The target is a 4-fold beta flower domain-containing protein from Acidobacteriota, possibly a single domain of it.

Target sequence: MERPLYDLNGQAVAYIADDGERTICLWNGLAVAYIDEQLDCYGWNGQCLGWIEGGVLFDDRGQGVGFLRAEYSTRLRSEPGRQAKIVKRAKHPKSPPCPRPARPRGNSHLPLIDFLKAGAIDRA

Starting nanobody, numbered sequentially along the chain: QVQLAESGGGLVQPGGSLRLSCSASGGNFRDYVMGWYRQAPGKQRELVASISGGGGGRTNYADSVKGRFTISRDNVEKRVYLEMNNLKPEDTAVYYCNARGLFDSYWGQGTQVTVSS

Predicted complex (target, then binder):
């Protein structure tokens, strides 16, 4: 099952593809990011965007920006149908990983969709 | 659910060696980044070493232990190891095994390592 990635309002805006590479696709099928073997979140453009810990996606400031576990929201919005996946381009080489703060620093004001689009190679 | 149990701690003289072991049960072991953390009294818990489950088991080490400590894992027996060589008094701490996945994270109870002349 390709698990949704929810924004802080409970809207699924992306998902982790079942492609063996933990690709993060937007709902329109565009690959924009992935989760590496150390649980860092990298854009397709190689930029470290953040990391996943305990089912929460954190930005590079340590603020929560999305989540993988439906249980983290008391109210999830309905999911529209997903579009077909767009053919993936080659990933850019990774930048150095984000520093991780010792403690979470609350919730991000950046919408998850904008956070993920920062990882795209293609123009938004 | 993953349960972790550490062993192999003890008292050792400076320059000595110890091998820590952590057994894991439950869950799919290959899905977890396994790690060793340590915490000395009055200090924050710090990463010592980690090893991923995929991609040939990529490793990461704290600068303070590079060249002296080696992390490894056995995916068949569901164990992770920390070989500690050339131990120094500053290595004295409780060492914790950790399993980190996409959705969850688990900790062992810890094993004491004491390096004292």

All structures here are computed, and the effect of each mutation is inferred from a predicted complex rather than measured.

## Round 1: D104Y

The binder's D104, in CDR3, only grazes the target's G54. What happens when this small acid becomes a large aromatic in D104Y?

Prediction: The mutation is expected to reduce affinity greatly, and the starting design remains the baseline. No reliable bound arrangement emerges, so there are no new contacts to inspect. Losing so faint a contact hardly explains the result. Perhaps the loop, with its present neighboring residues, cannot accommodate the ring.

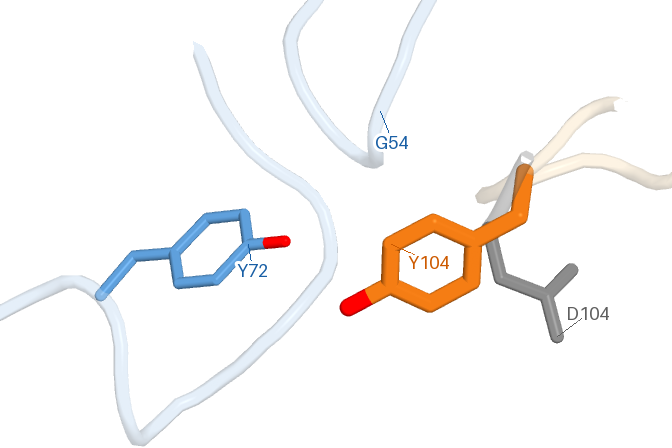
D104Y near the target's G54 and Y72, with the old side chain in gray, the new one in orange and target residues in blue. Dashes in these pictures mark polar contacts in a single prediction; the discussion ignores those that don't recur across predictions.

## Round 2: G101L

Also in CDR3, the binder's G101 brushes the target's L39. How does G101L fare, with a hydrophobic side chain next to that leucine?

Prediction: Binding is predicted to diminish sharply, and the mutation is dropped. The complex can no longer be modelled with confidence. Glycine takes up little room and allows backbone angles that other residues resist, and the loop may need either property here.

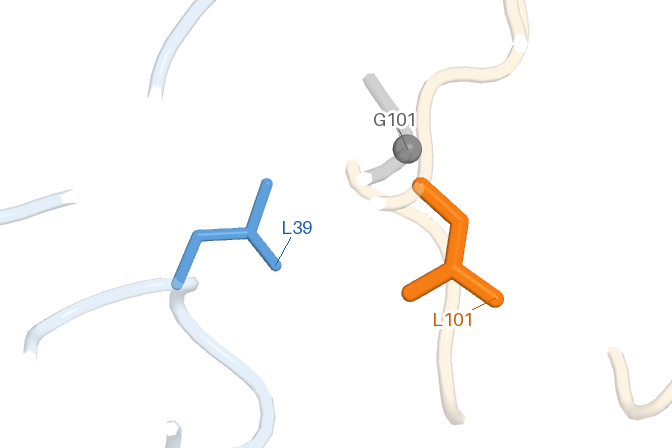
G101L beside the target's L39.

## Round 3: L102V

The binder's L102 rests against the target's R22, I35, I52 and L68, and its backbone forms a hydrogen bond with that of the target's G55. What does shortening it by one carbon, L102V, do?

Prediction: Valine is expected to enhance affinity, and this design becomes the baseline. V102 keeps the bond to G55 and the packing against R22 and I52, but gives up I35 and L68. The binder's F103 also stops packing against the target's R69. Since contacts are only lost, they do not explain the gain. Valine is compact and branches close to the backbone, so it may fit with less strain and favor the extended shape that backbone pairing needs.

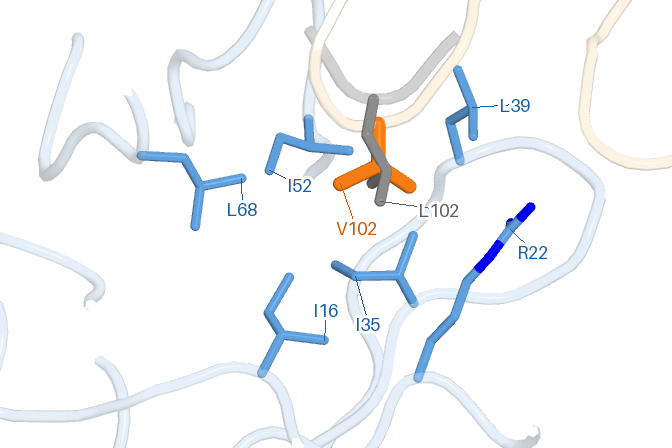
L102V among the target's I16, R22, I35, L39, I52 and L68.

## Round 4: G53L

In CDR2, the binder's G53 begins a run of glycines and makes only glancing contact with the target's E37. What follows from G53L?

Prediction: This mutation is predicted to boost binding, and it joins the baseline. L53 lies against the target's R22 and E37 and forms a backbone-to-backbone hydrogen bond with E37. Elsewhere, the model shows a backbone hydrogen bond between the binder's F103 and the target's R69, while the binder's R58 loses its bond to the target's Q38 and V102 leaves R22.

Arginine and glutamate have charged tips but nonpolar stems, which a leucine can cover. That packing, along with a less flexible loop, probably accounts for the gain.

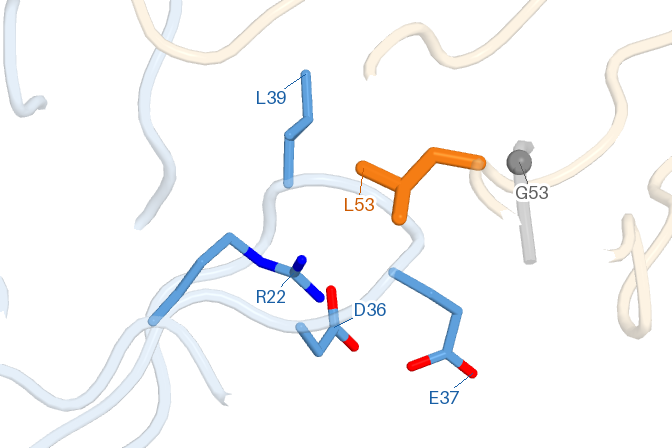
G53L with the target's R22, D36, E37 and L39.

## Round 5: F103V and D104Y

The binder's F103 sits against the target's R3 and L68 and has a backbone hydrogen bond with R69. Next to it, D104 skims the target's G54 and G55. What comes of making F103V and D104Y together?

Prediction: The pair is expected to enhance affinity, and both mutations are carried forward. V103 packs against R3 and R69 and pairs its backbone with the target's G55, in place of the old contact with L68 and bond to R69. Y104 also settles against R69, a plausible match because aromatic rings stack well on arginine.

This round cannot divide the credit between the two. Notice, though, that D104Y was heavily penalized in the starting design. The smaller residue at 103 may make room for the ring, although positions 53 and 102 have also changed since then.

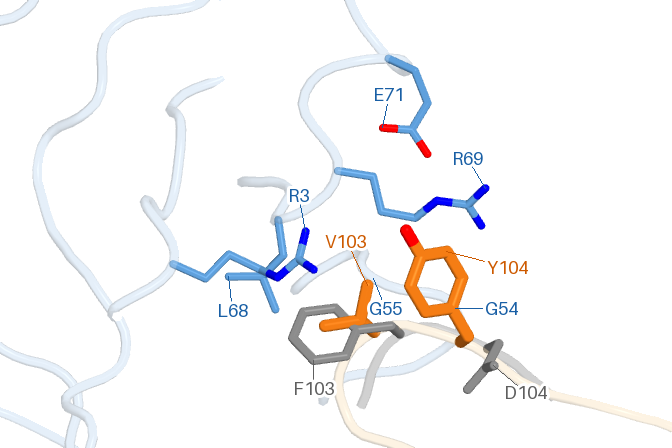
F103V and D104Y with the target's R3, G54, G55, L68, R69 and E71.

## Round 6: S52G

The binder's S52, in CDR2, is in close contact with the target's E37. What is the effect of removing its side chain with S52G?

Prediction: Affinity is expected to fall, so serine stays. G52 only grazes the target's E37 and Q38. The likely cost is the lost packing, and one more glycine may further loosen a loop already rich in them.

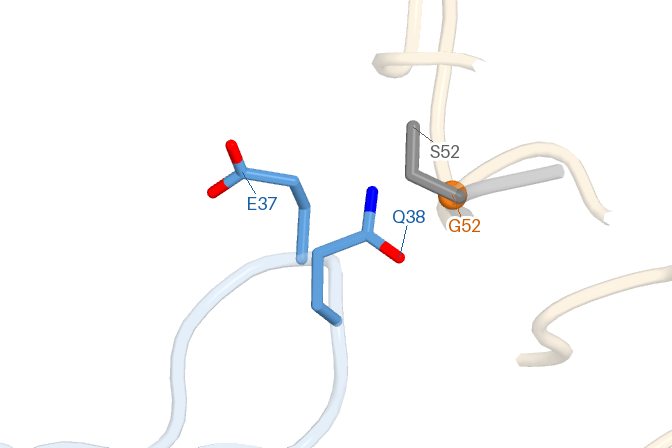
S52G next to the target's E37 and Q38.

## Round 7: Y104S

The binder's Y104 leans on the target's R69. How does Y104S, which offers a hydroxyl without a ring, compare?

Prediction: Serine is predicted to diminish binding, and the baseline keeps its tyrosine. S104 makes only faint contact with the target's G54 and G55, and the binder's V103 loses its packing against R69 too. The ring seems to supply a contact of its own while helping to seat its neighbor.

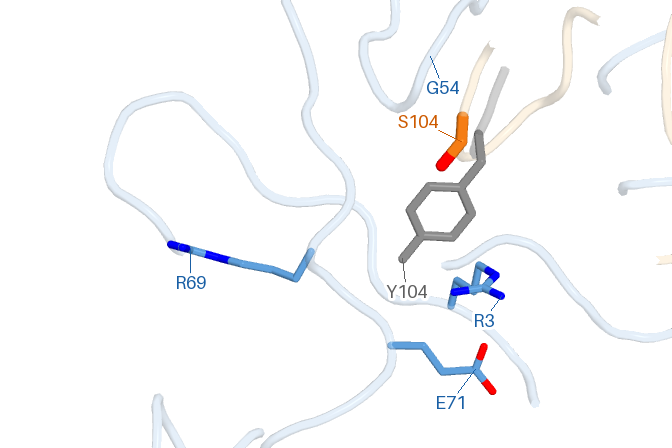
Y104S with the target's R3, G54, R69 and E71.

## Round 8: G57E

The binder's G57, in CDR2, has no consistent contact with the target. What does a negative charge do here, in G57E?

Prediction: Expected affinity is essentially unchanged, and the mutation is not kept. E57 finds no steady partner either. It probably faces solvent, where a charge is easily tolerated but adds little to the interface.

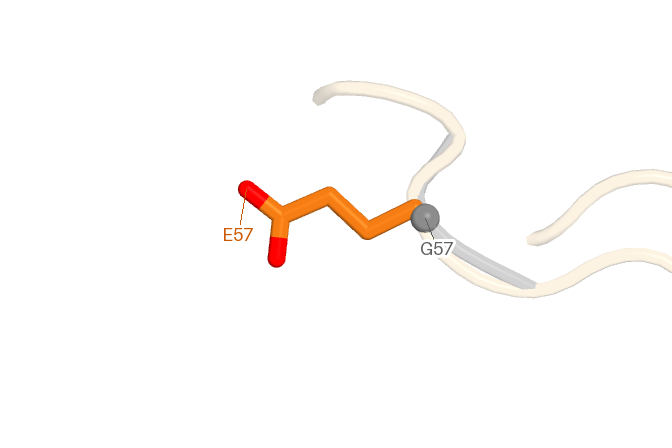
G57E, with no target residue near enough to be drawn.

## Round 9: Y104G

Return to the binder's Y104 and its contact with the target's R69. What if Y104G exchanges the side chain for backbone freedom?

Prediction: The exchange is expected to reduce affinity, leaving the baseline as it is. G104 makes no lasting contact with the target. Flexibility apparently does not make up for the surface that tyrosine lays against R69.

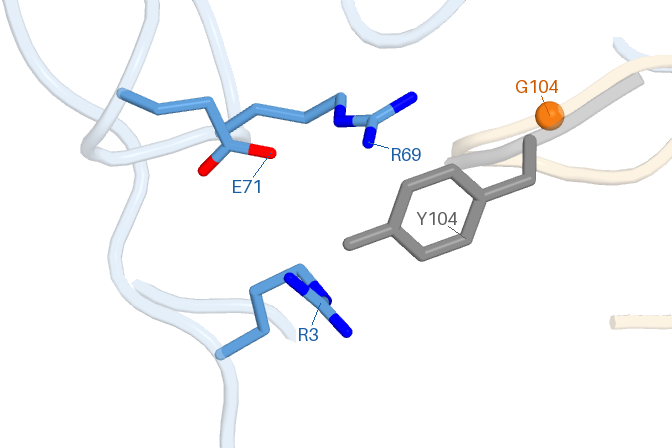
Y104G with the target's R3, R69 and E71.

## Round 10: Y104D

Y104D restores the binder's original aspartate while keeping V103. How does an acid compare with the ring that packs against the target's R69?

Prediction: Binding is predicted to diminish, so Y104 is retained. D104 forms no salt bridge with R69 and merely brushes the target's G54 and G55, while the binder's V103 loses its hold on R69. An opposite charge may be of little use unless it is placed to reach its partner. This reversal also isolates one half of round 5: in the present loop, tyrosine itself contributes.

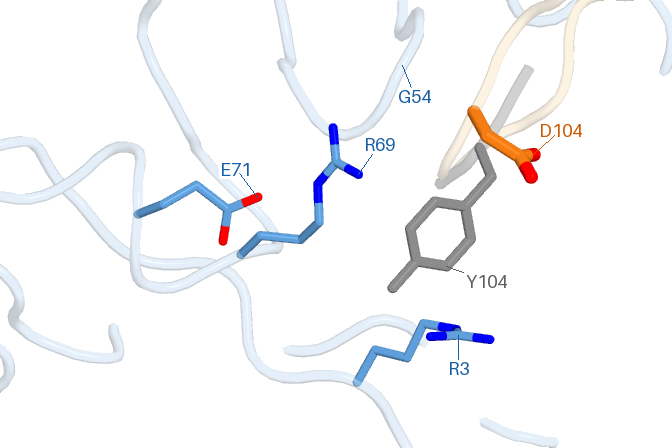
Y104D with the target's R3, G54, R69 and E71.

## Round 11: V102Y

In the baseline, the one clear contact of the binder's V102 is its backbone hydrogen bond with the target's G55. What happens with V102Y, which brings a ring to the hydrophobic residues nearby?

Prediction: A steep loss of affinity is expected, and valine stays. The variant yields no trustworthy model of the complex. Leucine was already less favored than valine in an earlier design, so the larger tyrosine may crowd the site and push the loop away from G55.

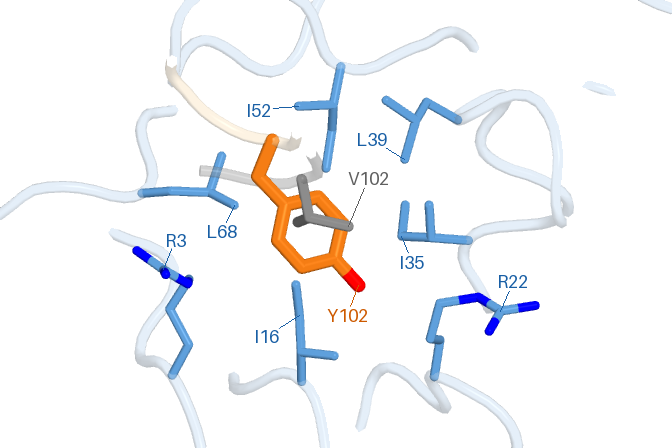
V102Y among the target's R3, I16, R22, I35, L39, I52 and L68.

## Round 12: L53G

The binder's L53 covers the target's R22 and E37 and pairs with the backbone of E37. With CDR3 now altered, what does going back to glycine, L53G, do?

Prediction: The reversal is predicted to diminish binding severely and is discarded. The binder no longer has a well-defined placement on the target. Earlier designs did have one with G53, which suggests that the current CDR3 relies more heavily on this anchor in CDR2.

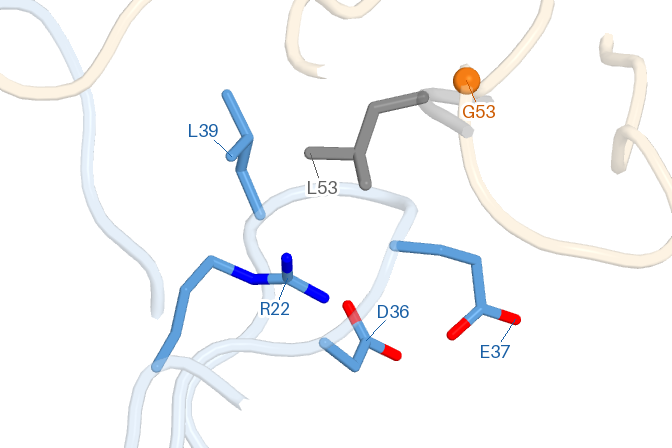
L53G laid onto the earlier design's pose, with the target's R22, D36, E37 and L39.

## Round 13: V102A

The binder's V102 bonds to the target's G55 through its backbone. What is the result of trimming the side chain to a methyl group with V102A?

Prediction: Alanine is expected to reduce affinity drastically, so the baseline holds. No convincing bound structure is found. Alanine has the same backbone groups, so the listed contact alone does not explain this. Valine's branches may fill space and hold the backbone in shape in a way that one methyl cannot.

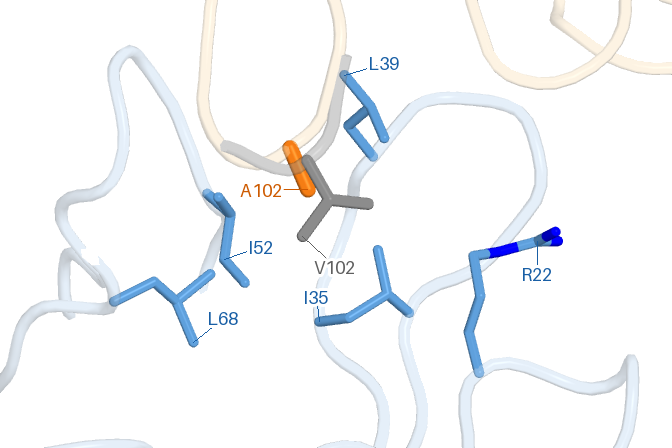
V102A among the target's R22, I35, L39, I52 and L68.

## Round 14: S105N

The binder's S105, in CDR3, lightly touches the target's G54. What does the longer, polar side chain of S105N bring?

Prediction: Predicted binding stays about level, and the mutation is not adopted. N105 forms a hydrogen bond with the target's E53, the binder's R100 gains a salt bridge to that same glutamate, and V103 picks up the target's L68. However, the binder's V102 loses its backbone bond with the target's G55. These changes may cancel, and polar contacts often earn little because their partners must first shed water.

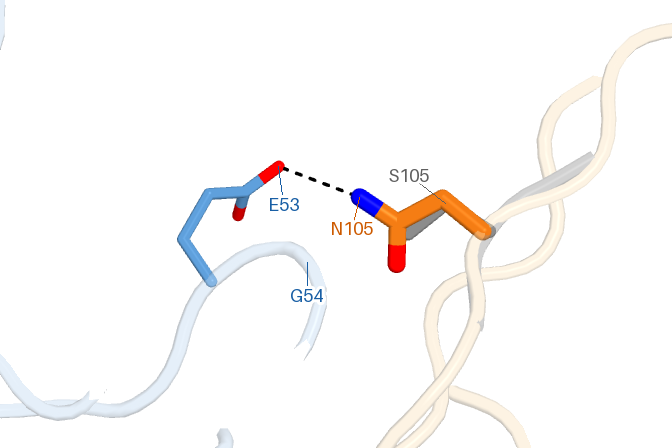
S105N beside the target's E53 and G54.

## Round 15: V102W

Consider again the binder's V102, paired by its backbone with the target's G55. How does V102W fare, with a broad and mostly nonpolar double ring?

Prediction: Tryptophan is predicted to diminish binding greatly, and V102 remains. The modelled complex is too uncertain to show contacts. With tyrosine and alanine also heavily penalized, and leucine less favored than valine, this position appears to accept only a narrow range of size and shape.

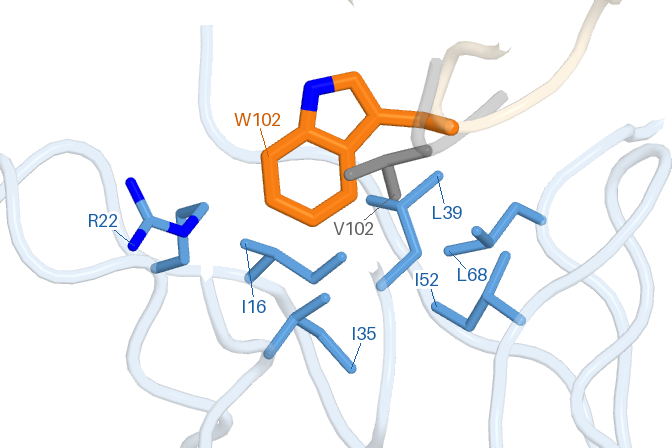
V102W among the target's I16, R22, I35, L39, I52 and L68.

## What the predictions favor

The best design is the baseline reached in round 5, carrying G53L, L102V, F103V and D104Y. Its interface is modelled with confidence, and it is expected to bind far more strongly than the starting nanobody.

Final sequence: QVQLAESGGGLVQPGGSLRLSCSASGGNFRDYVMGWYRQAPGKQRELVASISLGGGGRTNYADSVKGRFTISRDNVEKRVYLEMNNLKPEDTAVYYCNARGVVYSYWGQGTQVTVSS

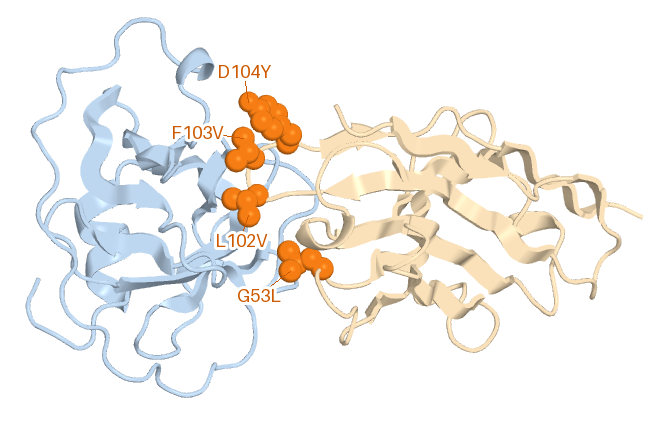
The whole final complex, with the target in pale blue, the binder in pale orange and the side chains that differ from the start as orange spheres.

The predictions favor a binder that combines backbone hydrogen bonds with packing against the target's long charged side chains. In CDR2, that means leucine at 53 to cover the target's R22 and E37 and pair with the E37 backbone, with serine at 52 also against E37. The binder's V33 rests on the target's Q38 and L39, and its R58 on Q38, though neither was varied.

In CDR3, the favored pattern is glycine at 101, compact branched valines at 102 and 103 that pair with the target's G55, and tyrosine at 104. V103 packs against the target's R3 and R69, and the Y104 ring against R69. That tyrosine is favored only in the remodelled loop, and F103V was never tried alone.

The predictions argue against leucine at binder position 101, an aromatic or alanine at 102, glycine at 52 or 53, and, in the remodelled loop, a small or acidic residue at 104. Glutamate at 57 and asparagine at 105 offer no clear benefit. Like charges remain close together, the binder's R58 near the target's K94 and the binder's R100 near the target's own R100, and whether relieving them would help is untested.